Shaping a minibinder against a bacterial methyltransferase

A phenylalanine on a β-strand is the landmark of this site on a class I SAM-dependent methyltransferase from Campylobacterales, and the starting 63-residue minibinder closes around its ring. All structures and binding effects here are computed, not measured.

Target sequence: IPLVSSLDQAKNSKISAGGGGGYDLITAFHVIEHLSDPISVLIQLSSLLKDKGKMIIEVPNANDALLTIYKNKAFSEFTYWSPHLYLYNPHTLQKLGEKAGLKVDFVKCIQRYPLSNTLYWLSNGLPAGQKIWGGFLDSKVLQEAYESTLASVGATDTLIAQFSKI

Starting binder: MSFSNRIFLIRPDGGEAKIIDFDRPASSYSEEAKREAAEVFRYLRERLGDDFVDSDEVKRFLQ

The predicted pose of the binder on its target:
Amino acid sequence: IPLVSSLDQAKNSKISAGGGGGYDLITAFHVIEHLSDPISVLIQLSSLLKDKGKMIIEVPNANDALLTIYKNKAFSEFTYWSPHLYLYNPHTLQKLGEKAGLKVDFVKCIQRYPLSNTLYWLSNGLPAGQKIWGGFLDSKVLQEAYESTLASVGATDTLIAQFSKI
Amino acid sequence: MSFSNRIFLIRPDGGEAKIIDFDRPASSYSEEAKREAAEVFRYLRERLGDDFVDSDEVKRFLQ
Repeated sequence: IPLVSSLDQAKNSKISAGGGGGYDLITAFHVIEHLSDPISVLIQLSSLLKDKGKMIIEVPNANDALLTIYKNKAFSEFTYWSPHLYLYNPHTLQKLGEKAGLKVDFVKCIQRYPLSNTLYWLSNGLPAGQKIWGGFLDSKVLQEAYESTLASVGATDTLIAQFSKI
Repeated sequence: MSFSNRIFLIRPDGGEAKIIDFDRPASSYSEEAKREAAEVFRYLRERLGDDFVDSDEVKRFLQ
């Protein structure tokens, strides 16, 4: 069932209560990279926003260190399993927002998965390493340093962007 | 995270939130959406810090 059809159903069911304004915030977490026509979907979502409303998009980062620095084969195969998956980098995510007629307020690199997960991919070629090694390895201080370091070279696992109306 | 594969539509000043969930046949859950919207705002504040600016309506929605 295509996302465009589901979004059209949401628009038809209820866009604004009482015929007033739109939404203040629309979020799409790990949705946009699976769409065949992401520009059309973003345009439809933007039509639901108030003039000062914000749209926040979260997607995997094509520059993920596991793909671009460590070049882990198991992770690459896991990531590229679906031929319909779009992998965005900061530039292409910015272009996506612009092509949908939106102002790009920011694109930020964030690290969703801790170092224990990265090490498990590297050593075992499997996901969910934080459930195996997180208890002894992971901490808030390590997560912050890990994210900051990867973000400084644009190699975090995830992008988050804010778009607004022009 | 539980937010994946979902679109949230949030109007704090009217107290309305809506979820479009592509893993489930039922996609609109006002009370569930309100609870999860609070978690979404906390997540965004944590990840975005000063880049995420709450309106007064958003702050009241979260209280």

That phenylalanine is the target's F29. The binder's first strand pairs with the target strand from D24 to F29 through backbone hydrogen bonds, while its first helix covers target F29, I56, F106 and I160. Each round mutates the binder and compares the result with the parent sequence, the best design so far.

Round 1. Do F3->Y and K18->F weaken the interaction with the target? Prediction: yes, they weaken it. The binder's loop residue F3 rests on target F29, and K18, on its second strand, hydrogen-bonds to target S13. Neither replacement holds a steady contact, and the binder shifts position. Either loss could be responsible, and the parent stays.

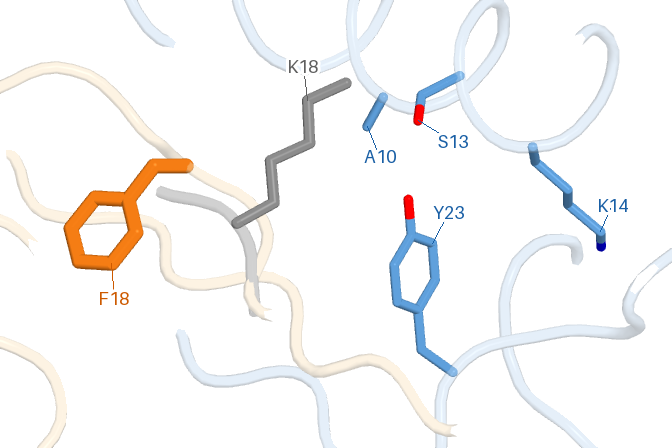
K18->F near target A10, S13, K14 and Y23, with the old side chain gray, the new one orange and target residues blue. Each close-up shows one of several predicted models, with close polar atoms joined by dashes; only those that persist from model to model count as bonds in the text.

Round 2. Evaluate R11->D: better binder, worse binder, or equivalent? Prediction: better. Arginine at this first-strand position puts a positive charge beside target K14. Aspartate forms salt bridges with target K14 and K50 and still touches Y23, while binder E16 also pairs with K14. Turning repulsion into attraction probably outweighs the nearness of the target's acidic D24. This becomes the parent.

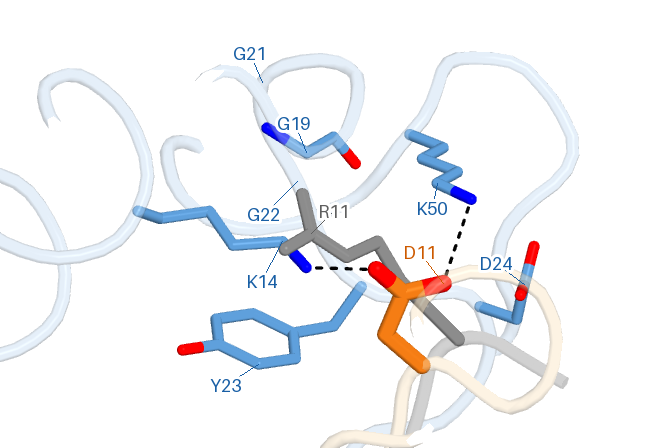
R11->D among target K14, Y23, D24 and K50.

Round 3. Would the I7->V variant bind more weakly than the parent, or more strongly? Prediction: more weakly, most likely. From the first strand, I7 fills a hydrophobic pocket of target L3, A28, V31 and L45. Valine, one carbon shorter, reaches only A28 and V31, which suggests an underfilled pocket. Isoleucine stays.

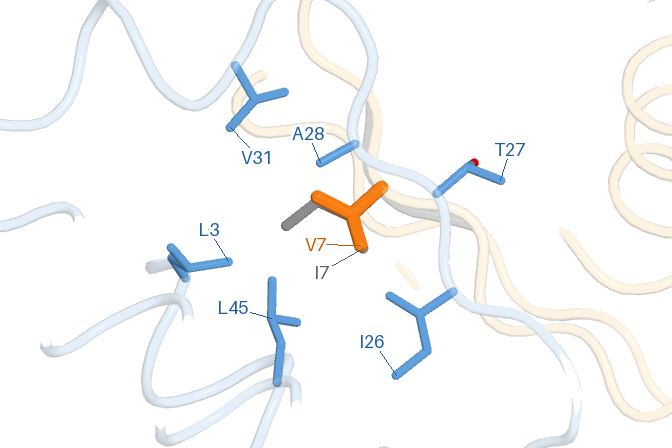
I7->V beside target L3, A28, V31 and L45.

Round 4. Does the F3->W variant retain less affinity than the parent? Prediction: no, it retains about the same. Tryptophan lies against target F29 just as phenylalanine does, and its larger ring finds no additional partner. The parent is unchanged.

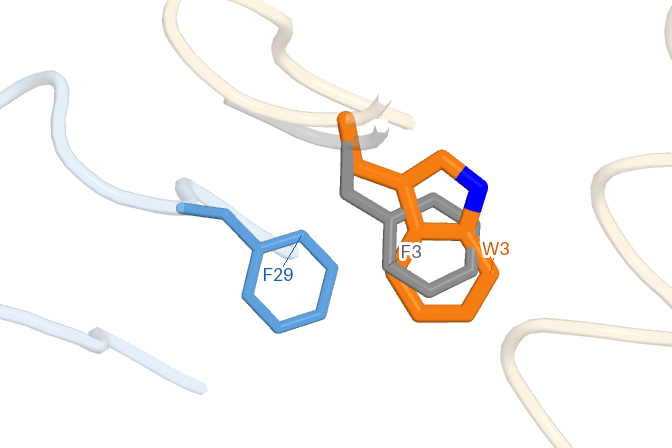
F3->W next to target F29.

Round 5. What happens to binding with K18->V and F22->S? Prediction: it stays put. Binder position 18 trades its hydrogen bond to target S13 for nonpolar contact with Y23, while loop position 22 loses touch with target V31. The effects may be small or may cancel. Neither mutation is kept.

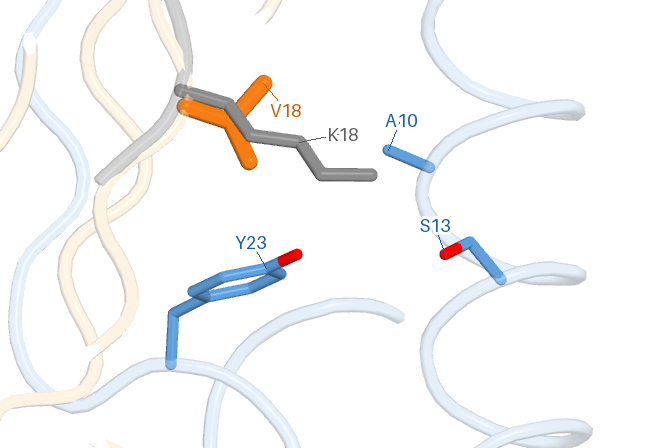
K18->V near target A10, S13 and Y23.

Round 6. Would a variant with D11->R, P12->A, K18->L and A26->K bind better or worse than the parent? Prediction: neither, about the same. The salt bridges from binder positions 11 and 16 disappear, but R11 hydrogen-bonds to the backbone of target G22. Binder A12 makes a backbone hydrogen bond to target D24, L18 meets target A10, and K26 has no steady partner. These new contacts may offset the lost charge pairs. The parent remains.

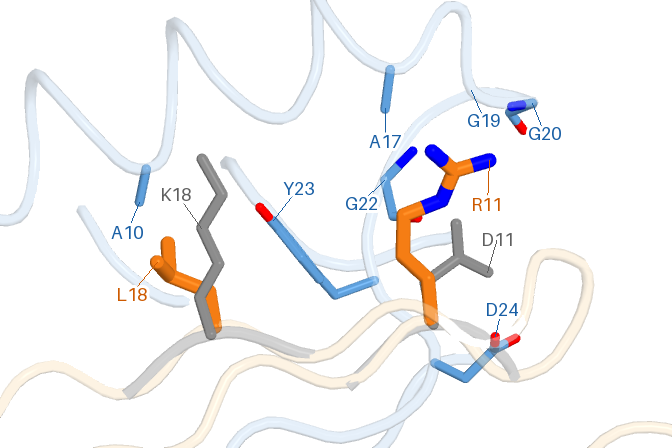
D11->R and K18->L with target A10, G22, Y23 and D24.

Round 7. Do D13->S, R24->L, L44->H and D51->E weaken the interaction? Prediction: yes, it weakens. Binder S13 hydrogen-bonds to target K50, E51 pairs with target K108 instead of leaning on F106, and position 24 remains peripheral. In the first helix, H44 takes over leucine's place against target F29 and I56. A polar ring on that greasy surface is a plausible cost, though it is not tested alone. All four are dropped.

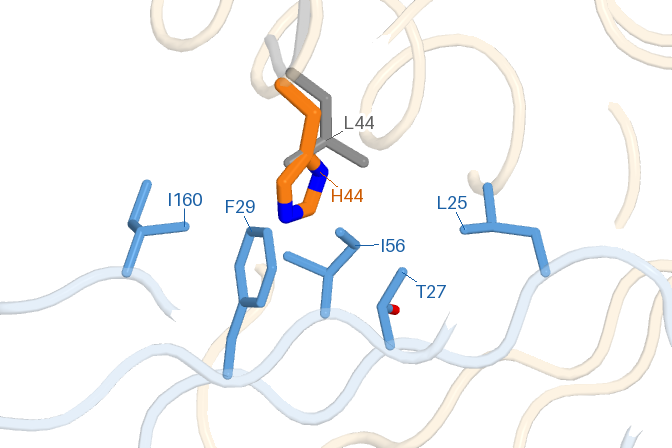
L44->H facing target L25, T27, F29, I56 and I160.

Round 8. Evaluate F3->N, R6->K, D23->N and L48->Q: better, worse, or equivalent? Prediction: much worse. No reliable bound arrangement emerges, so only the old contacts offer clues. Binder F3 covers target F29, and L48 sits against target F106 and I160, so polar amides may strip away two hydrophobic anchors. Binder R6 pairs with F29 through its backbone, and D23 has no steady contact. The parent stands.

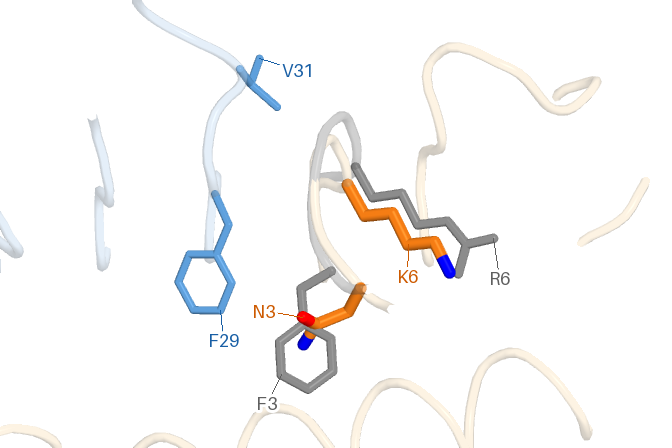
R6->K and F3->N near target F29 and V31.

Round 9. Would the I7->N variant bind more weakly or more strongly? Prediction: far more weakly. The binder adopts a different pose, with N7 against target A10 and out of the pocket that isoleucine fills. An amide needs hydrogen-bond partners, which those nonpolar side chains presumably cannot supply. I7 is retained.

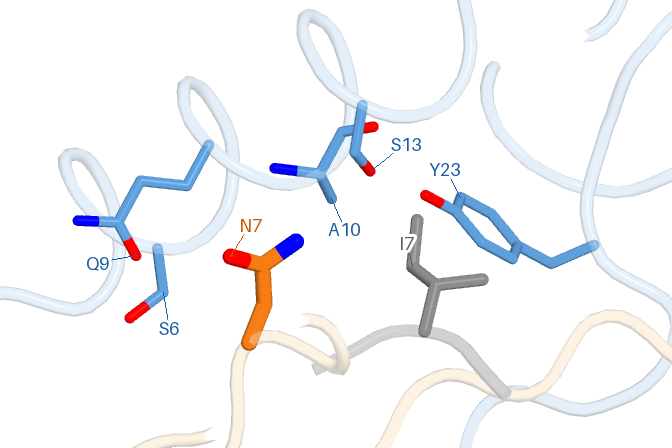
I7->N near target S6, Q9, A10, S13 and Y23, with the old binder laid onto the new pose.

Round 10. Does a variant with I10->V and Y29->R retain less affinity? Prediction: no, it holds more. Like isoleucine, valine is β-branched and suits a strand, and it keeps the backbone hydrogen bonds to target D24 and L25, though side-chain contact with L25 fades here. Binder loop position 29 has no steady contact before or after. Binder D13 no longer crowds the like-charged D24, but the contacts do not clearly explain the gain. Both mutations enter the parent.

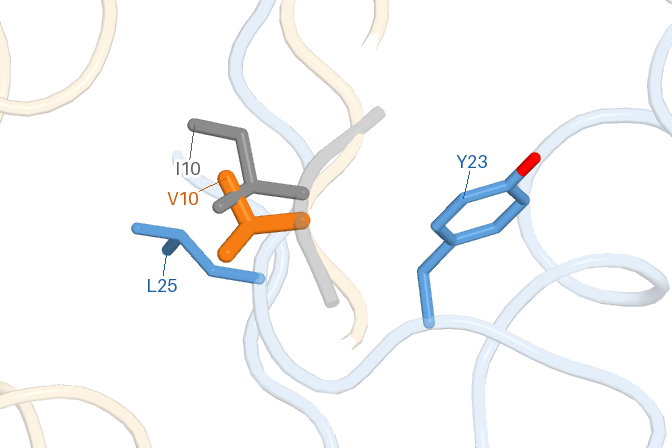
I10->V beside target Y23 and L25.

Round 11. What happens to binding with P12->R, K18->R, F52->W and L62->Y? Prediction: it decreases. Binder R12 gains a backbone hydrogen bond to target D24, R18 bonds to target S13 and Y23, and position 62 stays off the interface. Meanwhile, binder loop position 52 gives up hydrophobic contact with target I56 for a hydrogen bond to Q162, and binder D13 again approaches D24. The added hydrogen bonds may not repay those costs. None of the four is kept.

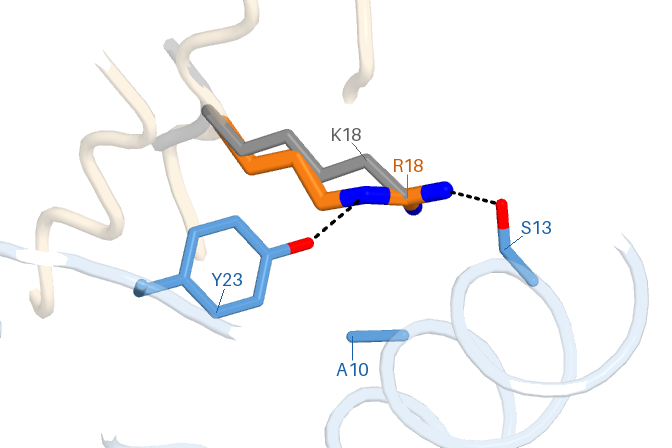
K18->R with target A10, S13 and Y23.

Round 12. Would a variant with I7->Q, V10->T, D23->A and L44->V bind better or worse? Prediction: far worse. The model cannot place it with confidence. Binder positions 7 and 10 turn polar along the pairing strand, position 44 shrinks where it covers target F29 and I56, and position 23 only grazes the target to begin with. Glutamine in the hydrophobic pocket is a natural suspect after round 9, but the effects cannot be separated. The parent carries on.

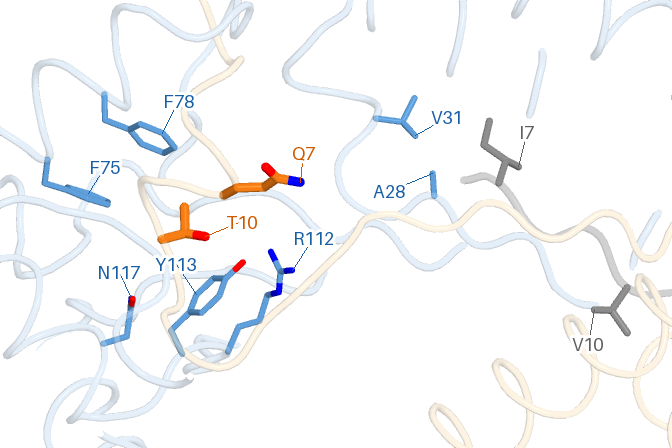
I7->Q and V10->T, with the variant laid onto the earlier design's pose and target residues including A28, V31, F75 and F78.

Round 13. Does K18->F alone weaken the interaction? Prediction: yes, it does. Lysine only brushes the target in this parent, whereas phenylalanine presses on target Q9, A10 and S13. Elsewhere, binder D11 loses its packing against target K14, E16 its hydrogen bond to Y23, and F22 its contact with H34. The bulky ring may disturb its neighbors' fit more than it adds. K18 stays.

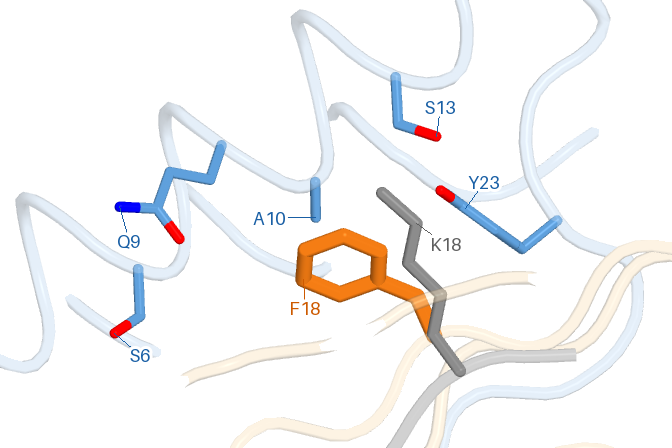
K18->F against target S6, Q9, A10, S13 and Y23.

Round 14. Evaluate D11->T and K18->L: better, worse, or equivalent? Prediction: much worse. Threonine still touches target Y23 but cannot form salt bridges with K14 and K50, and binder E16 loses its links to K14 and Y23. Binder L18 meets target A10. Round 6 also has L18 and lacks these bridges, yet holds level, perhaps through backbone hydrogen bonds missing here. Both mutations are discarded.

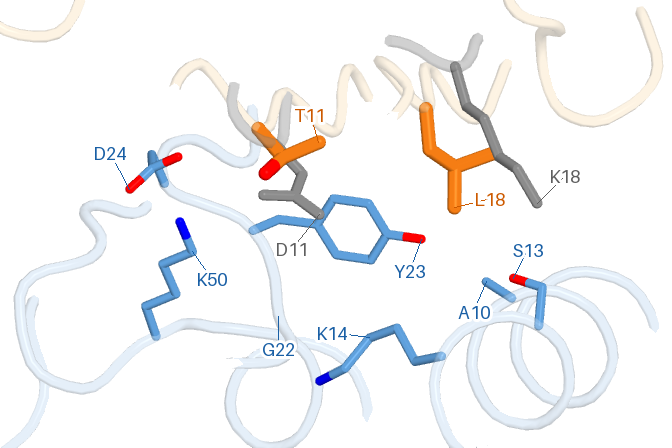
D11->T and K18->L near target A10, K14, Y23, D24 and K50.

Round 15. Would a variant with F3->W, L9->R, F22->Y and L62->V bind more weakly or more strongly? Prediction: far more weakly. No dependable complex is found. W3 is tolerated alone in round 4, and position 62 has no steady contact. Suspicion falls on putting a charge where binder L9 meets target Y23 and I26, or a hydroxyl where F22 meets target L3, V31, H34 and L35. The parent is kept.

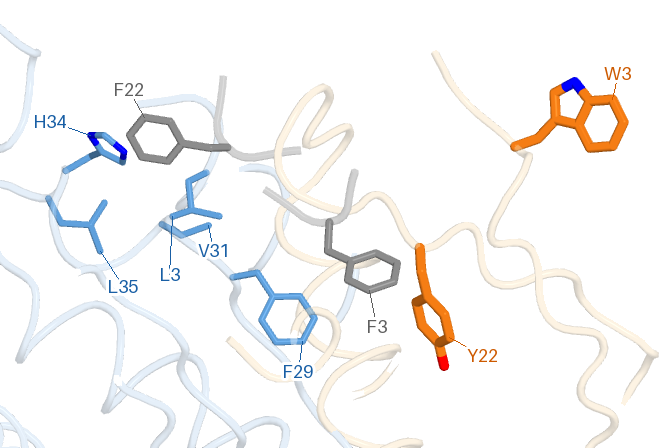
F3->W and F22->Y near target L3, F29, V31, H34 and L35, with the variant laid onto the earlier design's pose.

Round 16. Does a variant with I7->L and V40->R retain less affinity? Prediction: yes, much less. Its position on the target is uncertain. Leucine is as greasy as isoleucine but branches differently and may misfit the pocket, while arginine brings bulk and charge where the helix residue V40 touches target F29. Either could be to blame, and neither is kept.

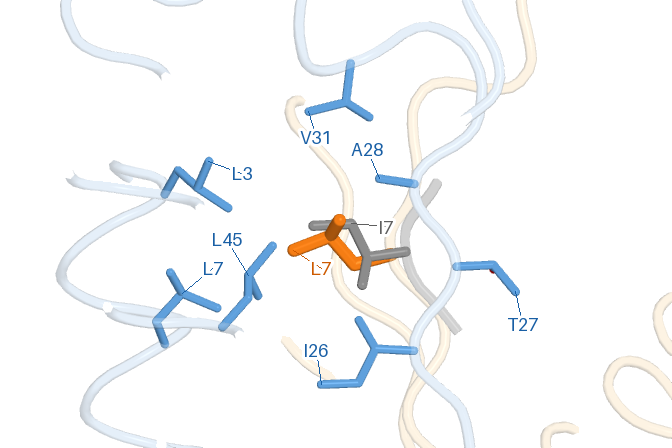
I7->L with target L3, I26, A28, V31 and L45.

Round 17. What happens to binding with R6->K alone? Prediction: it decreases. The first strand's backbone hydrogen bond to target F29 survives, and so does the positive charge. Binder F22 loses contact with target H34 and L35, but nothing local explains the drop. The parent keeps R6.

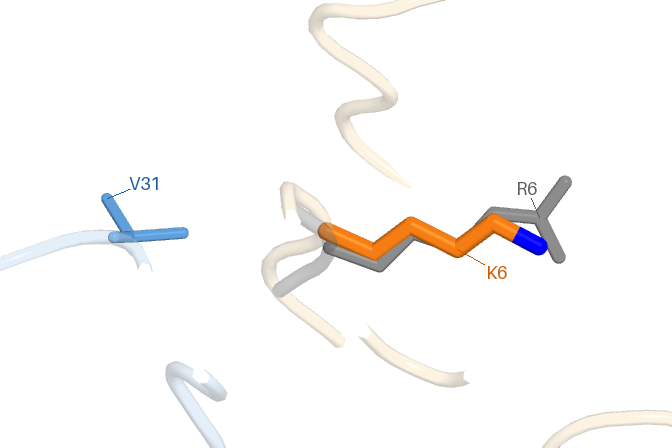
R6->K near target V31.

Round 18. Would a variant with R6->K, F8->H, F22->L and V53->Q bind better or worse? Prediction: better than the parent. Binder H8 keeps the backbone pairing with target T27 and adds a further hydrogen bond to it, something phenylalanine's ring cannot offer. Binder K6 still pairs with target F29, L22 covers target L3 and V31 but not H34 or L35, and loop residue Q53 just reaches target Q162. Since K6 alone is unfavorable, the gain probably depends on the other mutations, with H8 a plausible but unproven contributor. All four are carried forward.

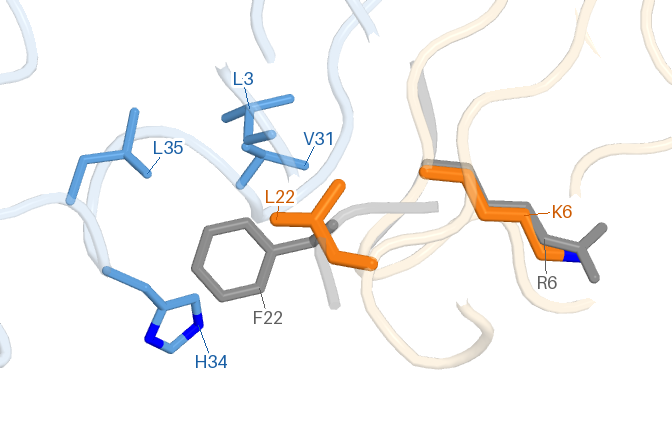
F22->L and R6->K near target L3, V31, H34 and L35.

This is the best design overall, with a confidently modelled interface and predicted binding far better than the start's. It carries R6->K, F8->H, I10->V, R11->D, F22->L, Y29->R and V53->Q.

Final binder: MSFSNKIHLVDPDGGEAKIIDLDRPASSRSEEAKREAAEVFRYLRERLGDDFQDSDEVKRFLQ

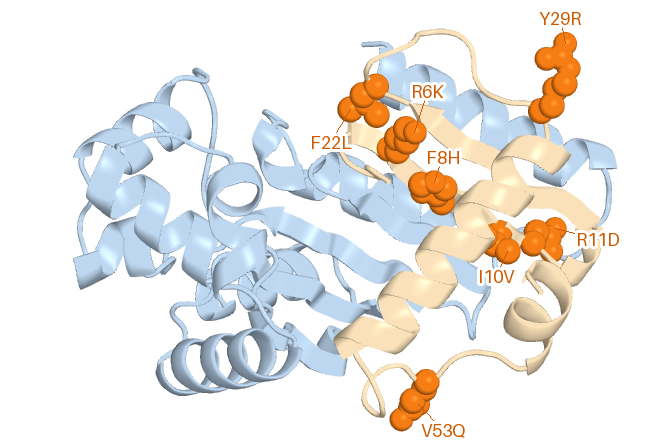
The whole final complex, with the target pale blue, the binder pale orange and side chains that differ from the start as orange spheres.

So what does this target want? The predictions favor a binder strand paired with target D24 to F29, anchored by isoleucine at position 7 in the pocket of A28, V31 and L45. They favor aspartate at binder position 11, working with E16 to meet the target's lysines K14 and K50. The best design also has a hydrogen-bonding histidine at position 8 opposite target T27, and valine at 10.

Around the strand, the favored designs keep an aromatic ring at binder position 3 and nonpolar V40 and L44 on target F29, with L9 on Y23 and I26, L48 on F106 and I160, and F52 on I56. Binder Y43, R47 and D51 add polar links to target E58, E147 and K108, though these are not tested singly.

The clearest predicted things to avoid are a shorter or polar side chain at binder position 7 and phenylalanine at 18. Polar or charged replacements at 9, 40, 44 and 48 also look risky, although that evidence comes only from combined mutations.